Edits to a nanobody modelled against GrlR

The target is the type III secretion system negative regulator GrlR from unclassified Candidatus Rokubacteria.

Target sequence: MGGNEVTLDALWTAEFQVRGGWTNGGVVVVENGRVFGGDRQYWYAGRLSLNQDGESISGHLKVVHYHGDRTAAFGDAGPVFSLEMQGTVLSPTAISGVLKRPGLGNLAFRLTKREEIS

Starting nanobody, numbered sequentially along the chain: QVQLVESGGGLVQPGGSLRLSCVASGFTISYYLINWFRQAPGKEREFVAGVSWSGGKTYYADSVKGRFTVSRDDAKNTVYLQMNSLKPEDTGVYYCKRPLGGVFVYLWGQGTQVTVSS

Predicted complex (target, then binder):
Amino acid sequence: MGGNEVTLDALWTAEFQVRGGWTNGGVVVVENGRVFGGDRQYWYAGRLSLNQDGESISGHLKVVHYHGDRTAAFGDAGPVFSLEMQGTVLSPTAISGVLKRPGLGNLAFRLTKREEIS
Amino acid sequence: QVQLVESGGGLVQPGGSLRLSCVASGFTISYYLINWFRQAPGKEREFVAGVSWSGGKTYYADSVKGRFTVSRDDAKNTVYLQMNSLKPEDTGVYYCKRPLGGVFVYLWGQGTQVTVSS
């Protein structure tokens, strides 16, 4: 029987929707419900799960500034903060959704699967 | 243009069976998870069942587990919902749905009415 089910376990590249288009959001690895990754300015750590409908995802990320200027995409959130994630599995290699920012509008994101994790 | 068209609804007595079809046109279903939802009068749409793009994983709401079976036939570009042991609370309009690639943007069918009445 085919063993390839819907899974979040992979290396993903991320983009955020900002004014003027989509910008680089770095790289994350998802494995067994845990998320680790970062971009040029922030690292991310948290959890991400596929809901019982096989389509929706939910997650929570700690976001920590470690380098360079703080980006406008996260607003005035300071050097350490948390974001909720809500999203949809669009296809075997694509997820889209929003990061829910405290006190600000939602930040749209998309993830593209680049490598499977064995 | 892309669309999903449901059919197979009708009036049936409690304990009866119906088989719904969701026919896709303008795209192939082979890369998408297709979900069934239903909406009873005065209520919000609720998830019923879904099938992954490979057919290897199916998902069910607790209220229908053991009674409903979702399946797909990629050669006919169709997803099916076999509904057995129907109950009055299964009454509603049944829709199939797929993601469209935007953030929380979905393609819905027009729906097919299922009425379970003694």

All structures and binding outcomes described here come from a structure prediction model, not from measurement.

The first mutant combines Leu33 to Met in CDR1 with Pro99 to Arg in CDR3, and is predicted to bind far worse than the parent sequence, here the starting nanobody. In the parent, Leu33 rests against target Gly54 and Pro99 against target Leu90. The mutant cannot be placed reliably on the target. Both new side chains are longer and more flexible, but the effect of either alone is unknown.

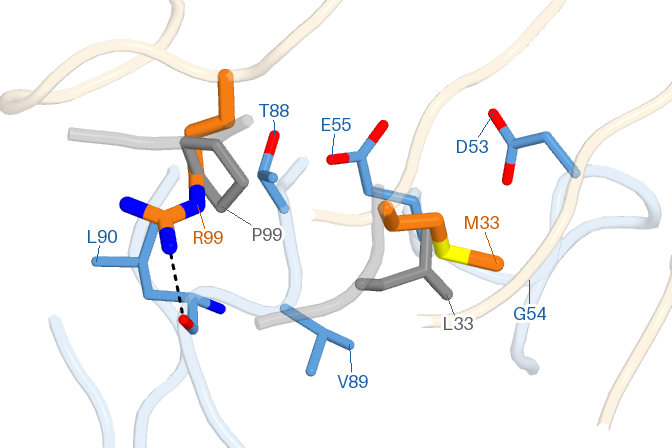
Leu33 to Met and Pro99 to Arg near target Gly54, Glu55 and Leu90, with old side chains gray, new ones orange and target residues blue. Only one of the repeated predictions is pictured each time, with dashes for its possible hydrogen bonds; a bond that most other predictions lack is treated as absent in the text.

Changing Phe104 to Gly in CDR3 sends computed binding sharply down. The parent's ring lies over target Gln86, Gly87 and Val98, a strand surface where the glycine probably leaves room for a flat side chain. The edit removes that cover, and the model finds no dependable binding arrangement.

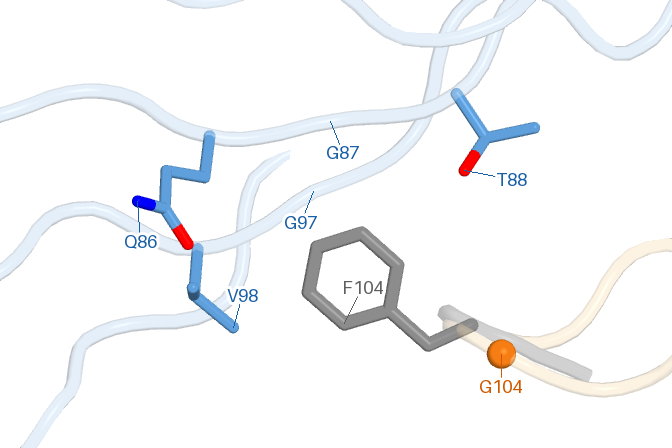
Phe104 to Gly near target Gln86, Gly87 and Val98.

Phe104 to Ile is strongly disfavored by the calculation. Isoleucine keeps the position hydrophobic, yet no convincing complex replaces the one in which the ring meets target Gln86, Gly87 and Val98. Together with the glycine result, this suggests that the patch needs the breadth and flatness of an aromatic ring.

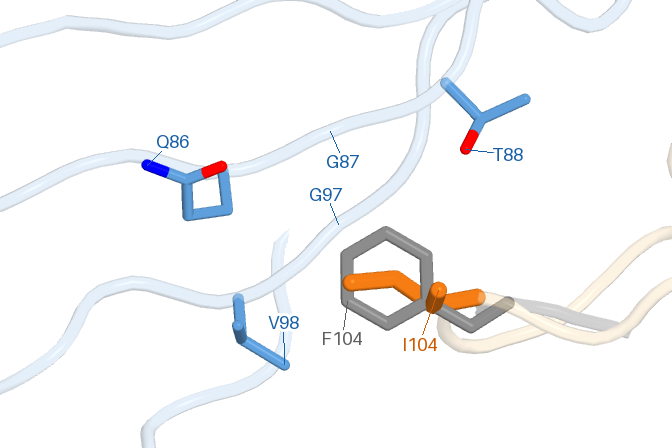
Phe104 to Ile near target Gln86, Gly87 and Val98.

With Tyr32 to Glu in CDR1 and Tyr59 to Phe in CDR2, the nanobody is predicted to bind much worse. Tyr32 only grazes target Leu90 in the parent, while Tyr59 lies against target Asp53 and Gly54. The mutant's placement is uncertain. The added charge, the lost ring at 32 or the lost hydroxyl at 59 could each contribute.

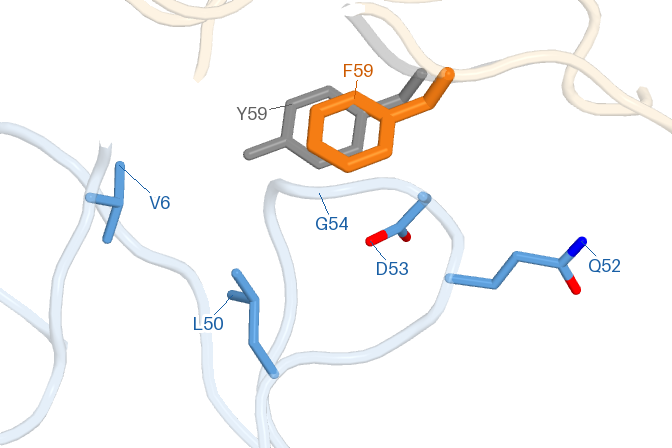
Tyr59 to Phe near target Gln52, Asp53 and Gly54.

Computed binding falls steeply for Leu33 to Glu together with Pro99 to Val. The parent's contacts from these positions to target Gly54 and Leu90 give way to an unresolved docking. A glutamate near target Asp53 and Glu55 may be repelled, and valine lacks proline's backbone constraint, but the pairing leaves the cause open.

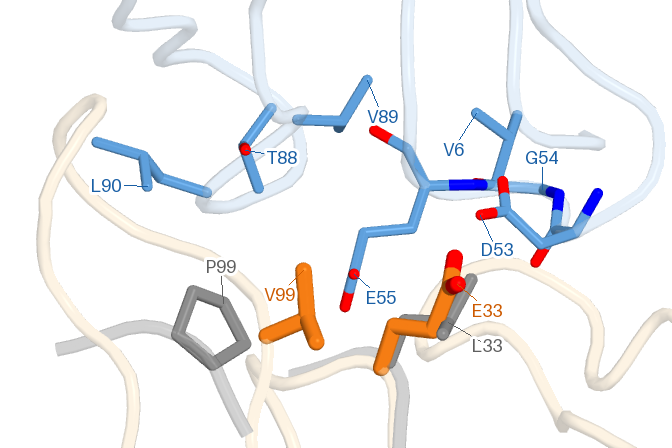
Leu33 to Glu and Pro99 to Val, overlaid on the parent's pose, near target Asp53, Gly54, Glu55 and Leu90.

The mutant carrying Tyr31 to Asn in CDR1 and Lys57 to Ser in CDR2 is predicted to bind better. Tyr31 brushes target Leu90, Ser91 and Pro92, and Asn31 brushes only the last two. Lys57 is in light contact with target Glu5, and Ser57 with Glu5 and Val6. Smaller side chains may fit the rim more easily, though these faint contacts do not explain the gain or assign it to either edit. Both are carried into the new parent sequence.

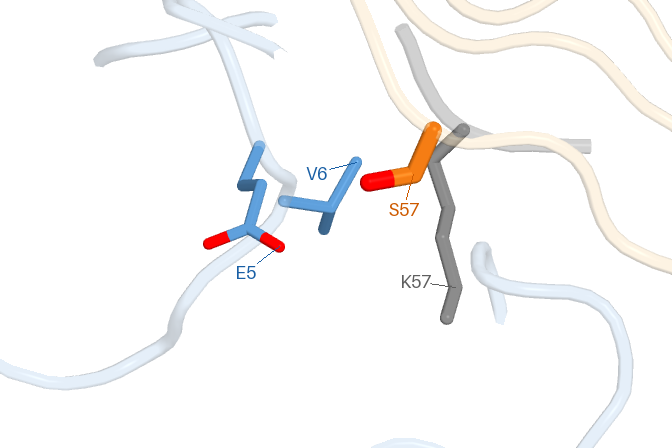
Lys57 to Ser near target Glu5 and Val6.

Leu33 to Ile leaves computed binding essentially unchanged. Where leucine meets target Gly54, isoleucine meets target Glu55 and Val89, so a hydrophobic side chain of the same size appears to serve equally well. The parent sequence keeps leucine.

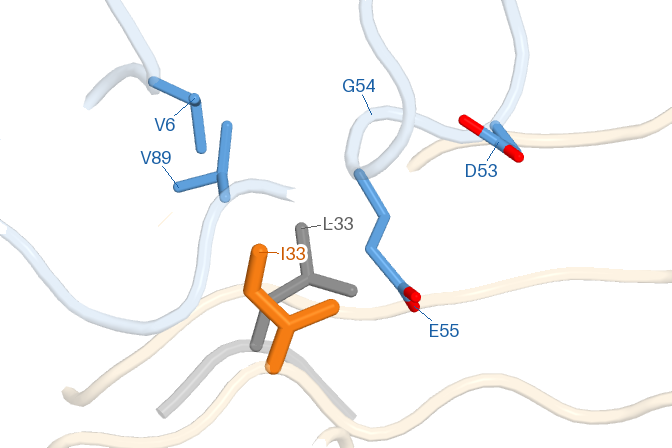
Leu33 to Ile near target Gly54, Glu55 and Val89.

The calculation heavily disfavors the CDR2 pair Trp53 to Gln and Tyr59 to Lys. In the parent, Trp53 sits among target Val6, Val89, Ser91 and Pro92, and Tyr59 covers target Val6, Asp53 and Gly54. The mutant has no well-defined position on the target. Exchanging two rings for flexible polar chains probably sacrifices much buried surface, in shares that cannot be separated.

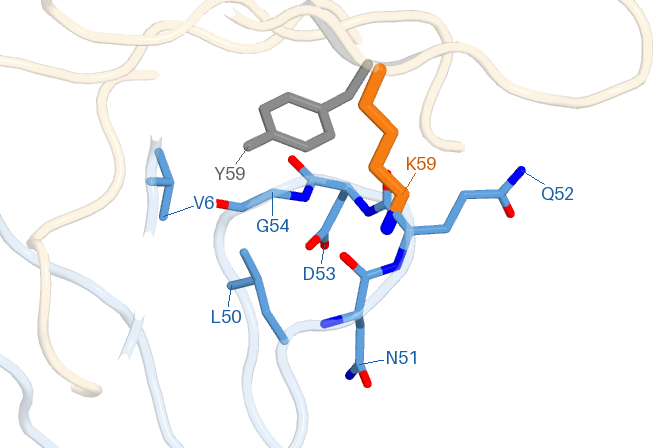
Tyr59 to Lys, overlaid on the parent's pose, near target Val6, Asp53 and Gly54.

Tyr106 to Ser, in CDR3, is predicted to bind far worse. The tyrosine both leans on target Thr88 and forms a hydrogen bond with it. Serine retains a hydroxyl but presumably cannot reach as far, and the model no longer settles on a complex.

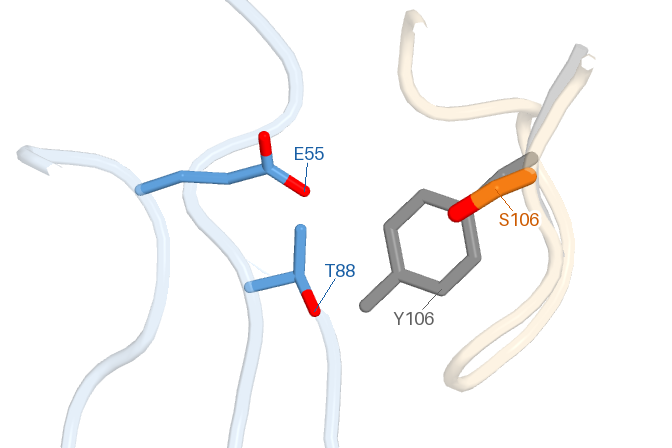
Tyr106 to Ser near target Glu55 and Thr88.

For Tyr106 to Asn, computed binding drops a long way. No trustworthy arrangement emerges to replace the tyrosine's hold on target Thr88. Since both serine and asparagine can form hydrogen bonds, polarity alone seems insufficient without the length and surface of the ring.

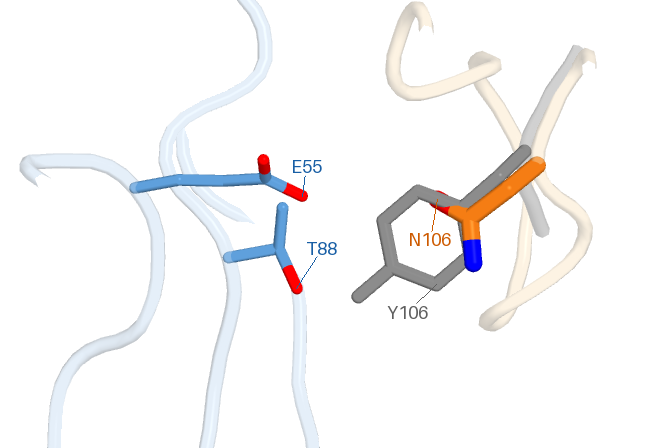
Tyr106 to Asn near target Glu55 and Thr88.

Leu100 to Tyr in CDR3 is neither favored nor disfavored by the calculation. Leucine just skims target Leu90, and tyrosine makes no lasting contact, so the larger ring apparently has nothing to engage. The edit is not retained.

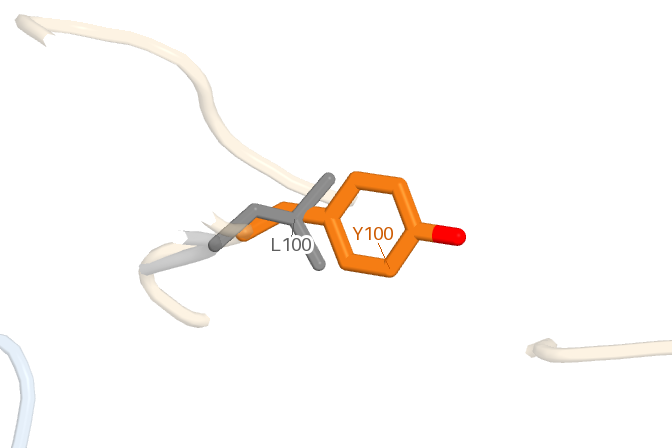
Leu100 to Tyr, with no target residue close enough to draw.

The Leu100 to Asp mutant is predicted to bind about as well as the parent sequence. Aspartate gives up the marginal contact with target Leu90, while binder Tyr59 gains one with target Gln52. Tolerance of both a ring and a charge suggests that position 100 lies largely outside the interface. Leucine stays.

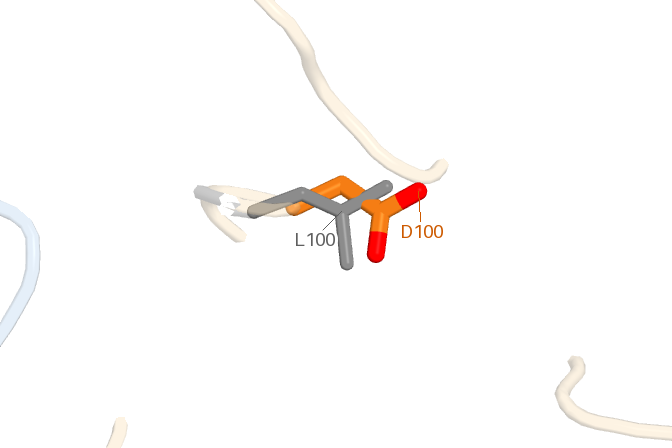
Leu100 to Asp, with no target residue close enough to draw.

Computed binding goes down with Leu33 to Thr. Leucine's firm contact with target Gly54 becomes a glancing one with target Gly54 and Glu55. Threonine is branched like the tolerated isoleucine but smaller and more polar, so it probably fills the space less well.

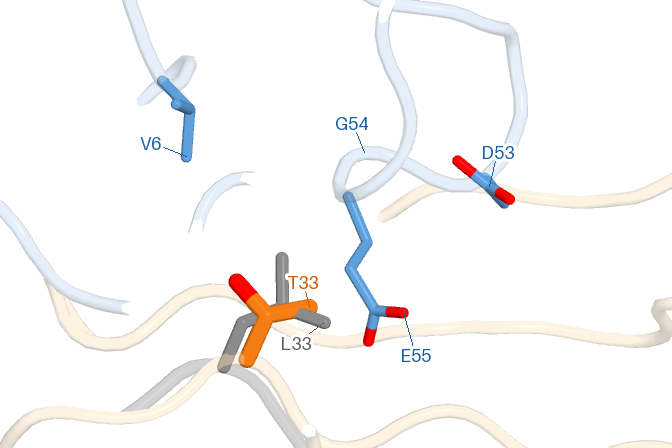
Leu33 to Thr near target Gly54 and Glu55.

Pro99 to Tyr is predicted to bind much worse. In the current parent, proline nestles against target Thr88 and Leu90, whereas the mutant cannot be docked with any certainty. The edit may disturb both the close fit to this strand and the shape of CDR3.

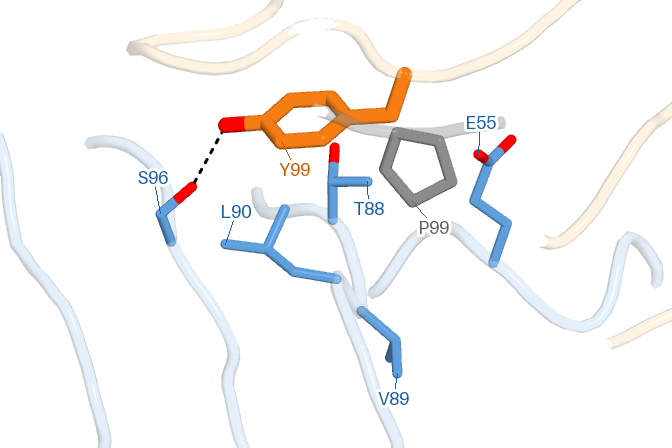
Pro99 to Tyr near target Thr88, Val89 and Leu90.

Ser52 to Tyr, in CDR2, is favored by the calculation. Serine scarcely reaches target Val6, but tyrosine lies against Val6 and Gly54 and forms a hydrogen bond to the Gly54 backbone. Binder Asn35 gains a hydrogen bond to the backbone of target Asp53, and the backbone of binder Gly55 gains one to target Asn4. Binder Leu33 shifts from target Gly54 to Val89, and binder Tyr59 loses target Val6. The ring seems to fill a gap while anchoring its polar tip, and this mutant becomes the parent sequence.

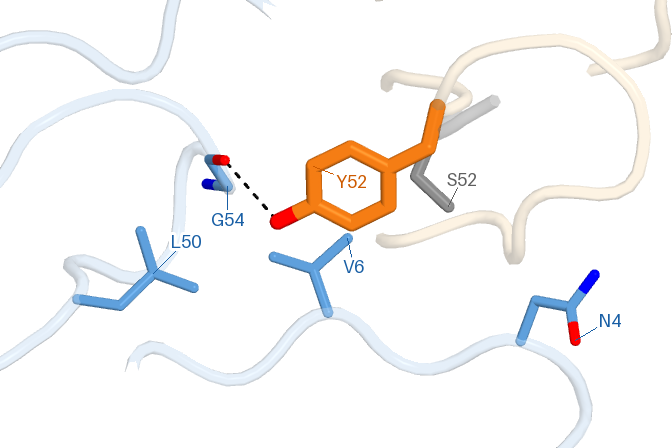
Ser52 to Tyr near target Asn4, Val6 and Gly54.

With Pro99 to Thr, computed binding goes down by a large margin. Threonine trades proline's contact with target Leu90 for one with target Thr88 and a hydrogen bond to target Glu55, and binder Val103 gains target Ser96. However, binder Leu33 loses target Val89, and the hydrogen bonds from binder Ser57 to target Asn4 and binder Gly102 to target Ser96 disappear. Every mutant lacking Pro99 so far fares badly, consistent with proline holding CDR3 in a shape on which other contacts depend.

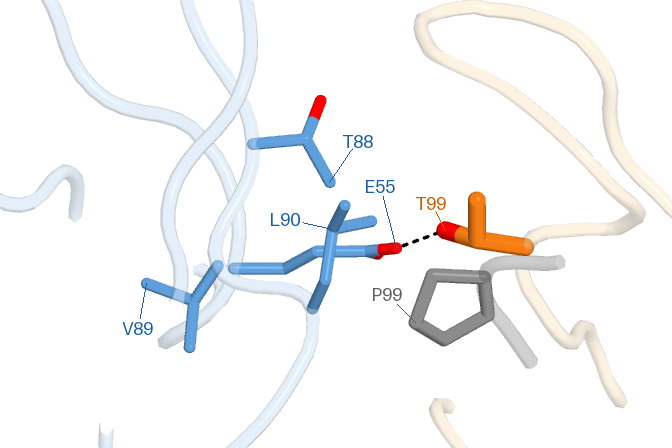
Pro99 to Thr near target Glu55, Thr88 and Leu90.

The CDR3 edit Gly102 to Arg is predicted to bind worse. The glycine backbone forms a hydrogen bond to target Ser96, whereas arginine makes no persistent contact. Binder Gly55 also loses its bond to target Asn4, and binder Tyr106 no longer leans on target Thr88. Glycine may permit a backbone turn that arginine adopts less readily.

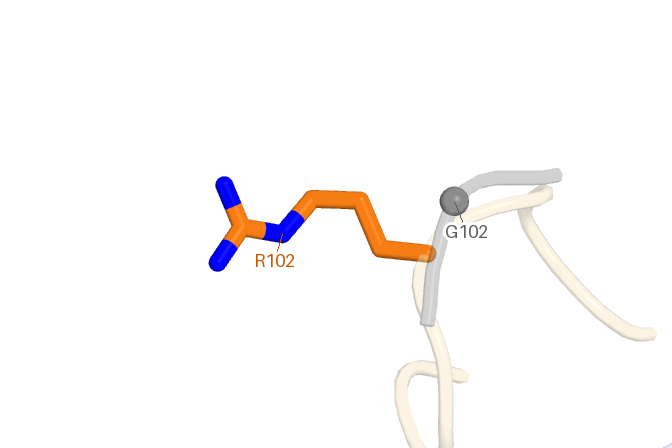
Gly102 to Arg, with no target residue close enough to draw.

Leu33 to Gly is strongly disfavored by the calculation. Leucine now contacts target Glu55 and Val89, and glycine holds neither. Hydrogen bonds from binder Asn35, Gly55 and Gly102 to target Glu55, Asn4 and Ser96, respectively, are lost too. The trend from leucine and isoleucine through threonine to glycine suggests that hydrophobic bulk here supports the surrounding interface.

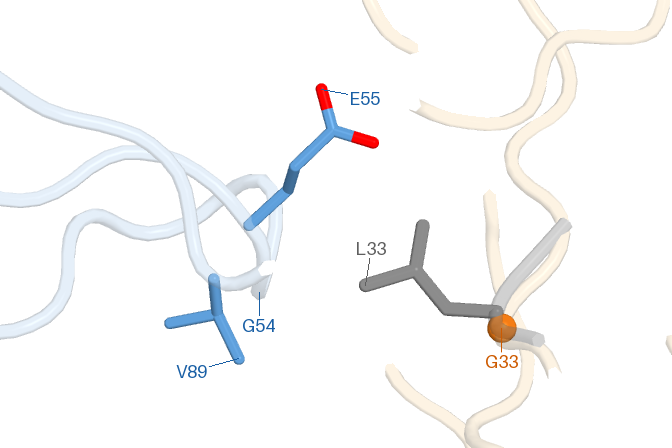
Leu33 to Gly near target Gly54, Glu55 and Val89.

The best design overall carries Tyr31 to Asn, Ser52 to Tyr and Lys57 to Ser. It is predicted to bind far better than the starting nanobody, with a confidently modelled interface.

Final sequence: QVQLVESGGGLVQPGGSLRLSCVASGFTISNYLINWFRQAPGKEREFVAGVYWSGGSTYYADSVKGRFTVSRDDAKNTVYLQMNSLKPEDTGVYYCKRPLGGVFVYLWGQGTQVTVSS

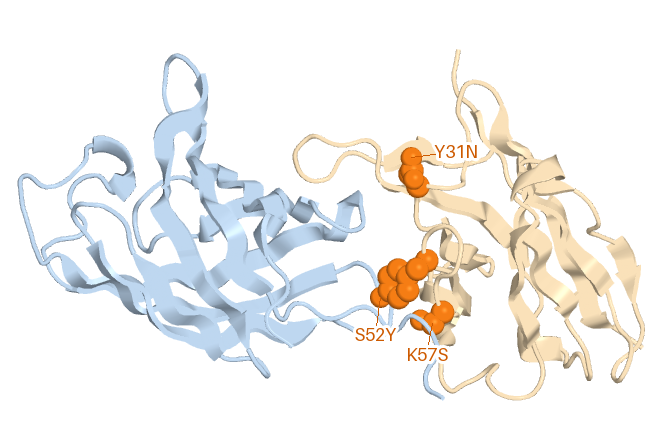
The final complex, with the target pale blue, the binder pale orange and side chains that differ from the start as orange spheres.

Along the target's strands, the predictions favor a CDR3 with an aromatic Phe104 over target Gln86, Gly87 and Val98, Tyr106 on target Thr88, a rigid Pro99 against target Leu90, and Gly102 offering its backbone to target Ser96. Binder position 33 is best filled by a medium hydrophobic side chain, leucine or isoleucine, beside target Glu55 and Val89.

At the target's loops, they favor Tyr52, whose ring and hydroxyl engage target Val6 and Gly54. Binder Trp53 and Tyr59 add aromatic cover nearby, although they were changed only in paired edits. The final model also has binder Lys97 in a salt bridge with target Glu55, Asn35 bonded to target Asp53 and Glu55, and Phe47 against target Asp53, none tested by editing. Small polar residues at binder positions 31 and 57 are favored as a pair, with Ser57 bonding to target Asn4, while position 100 appears permissive. The predictions argue against removing the CDR3 rings, shrinking residue 33, or replacing Pro99 or Gly102, even when the replacement offers a new hydrogen bond.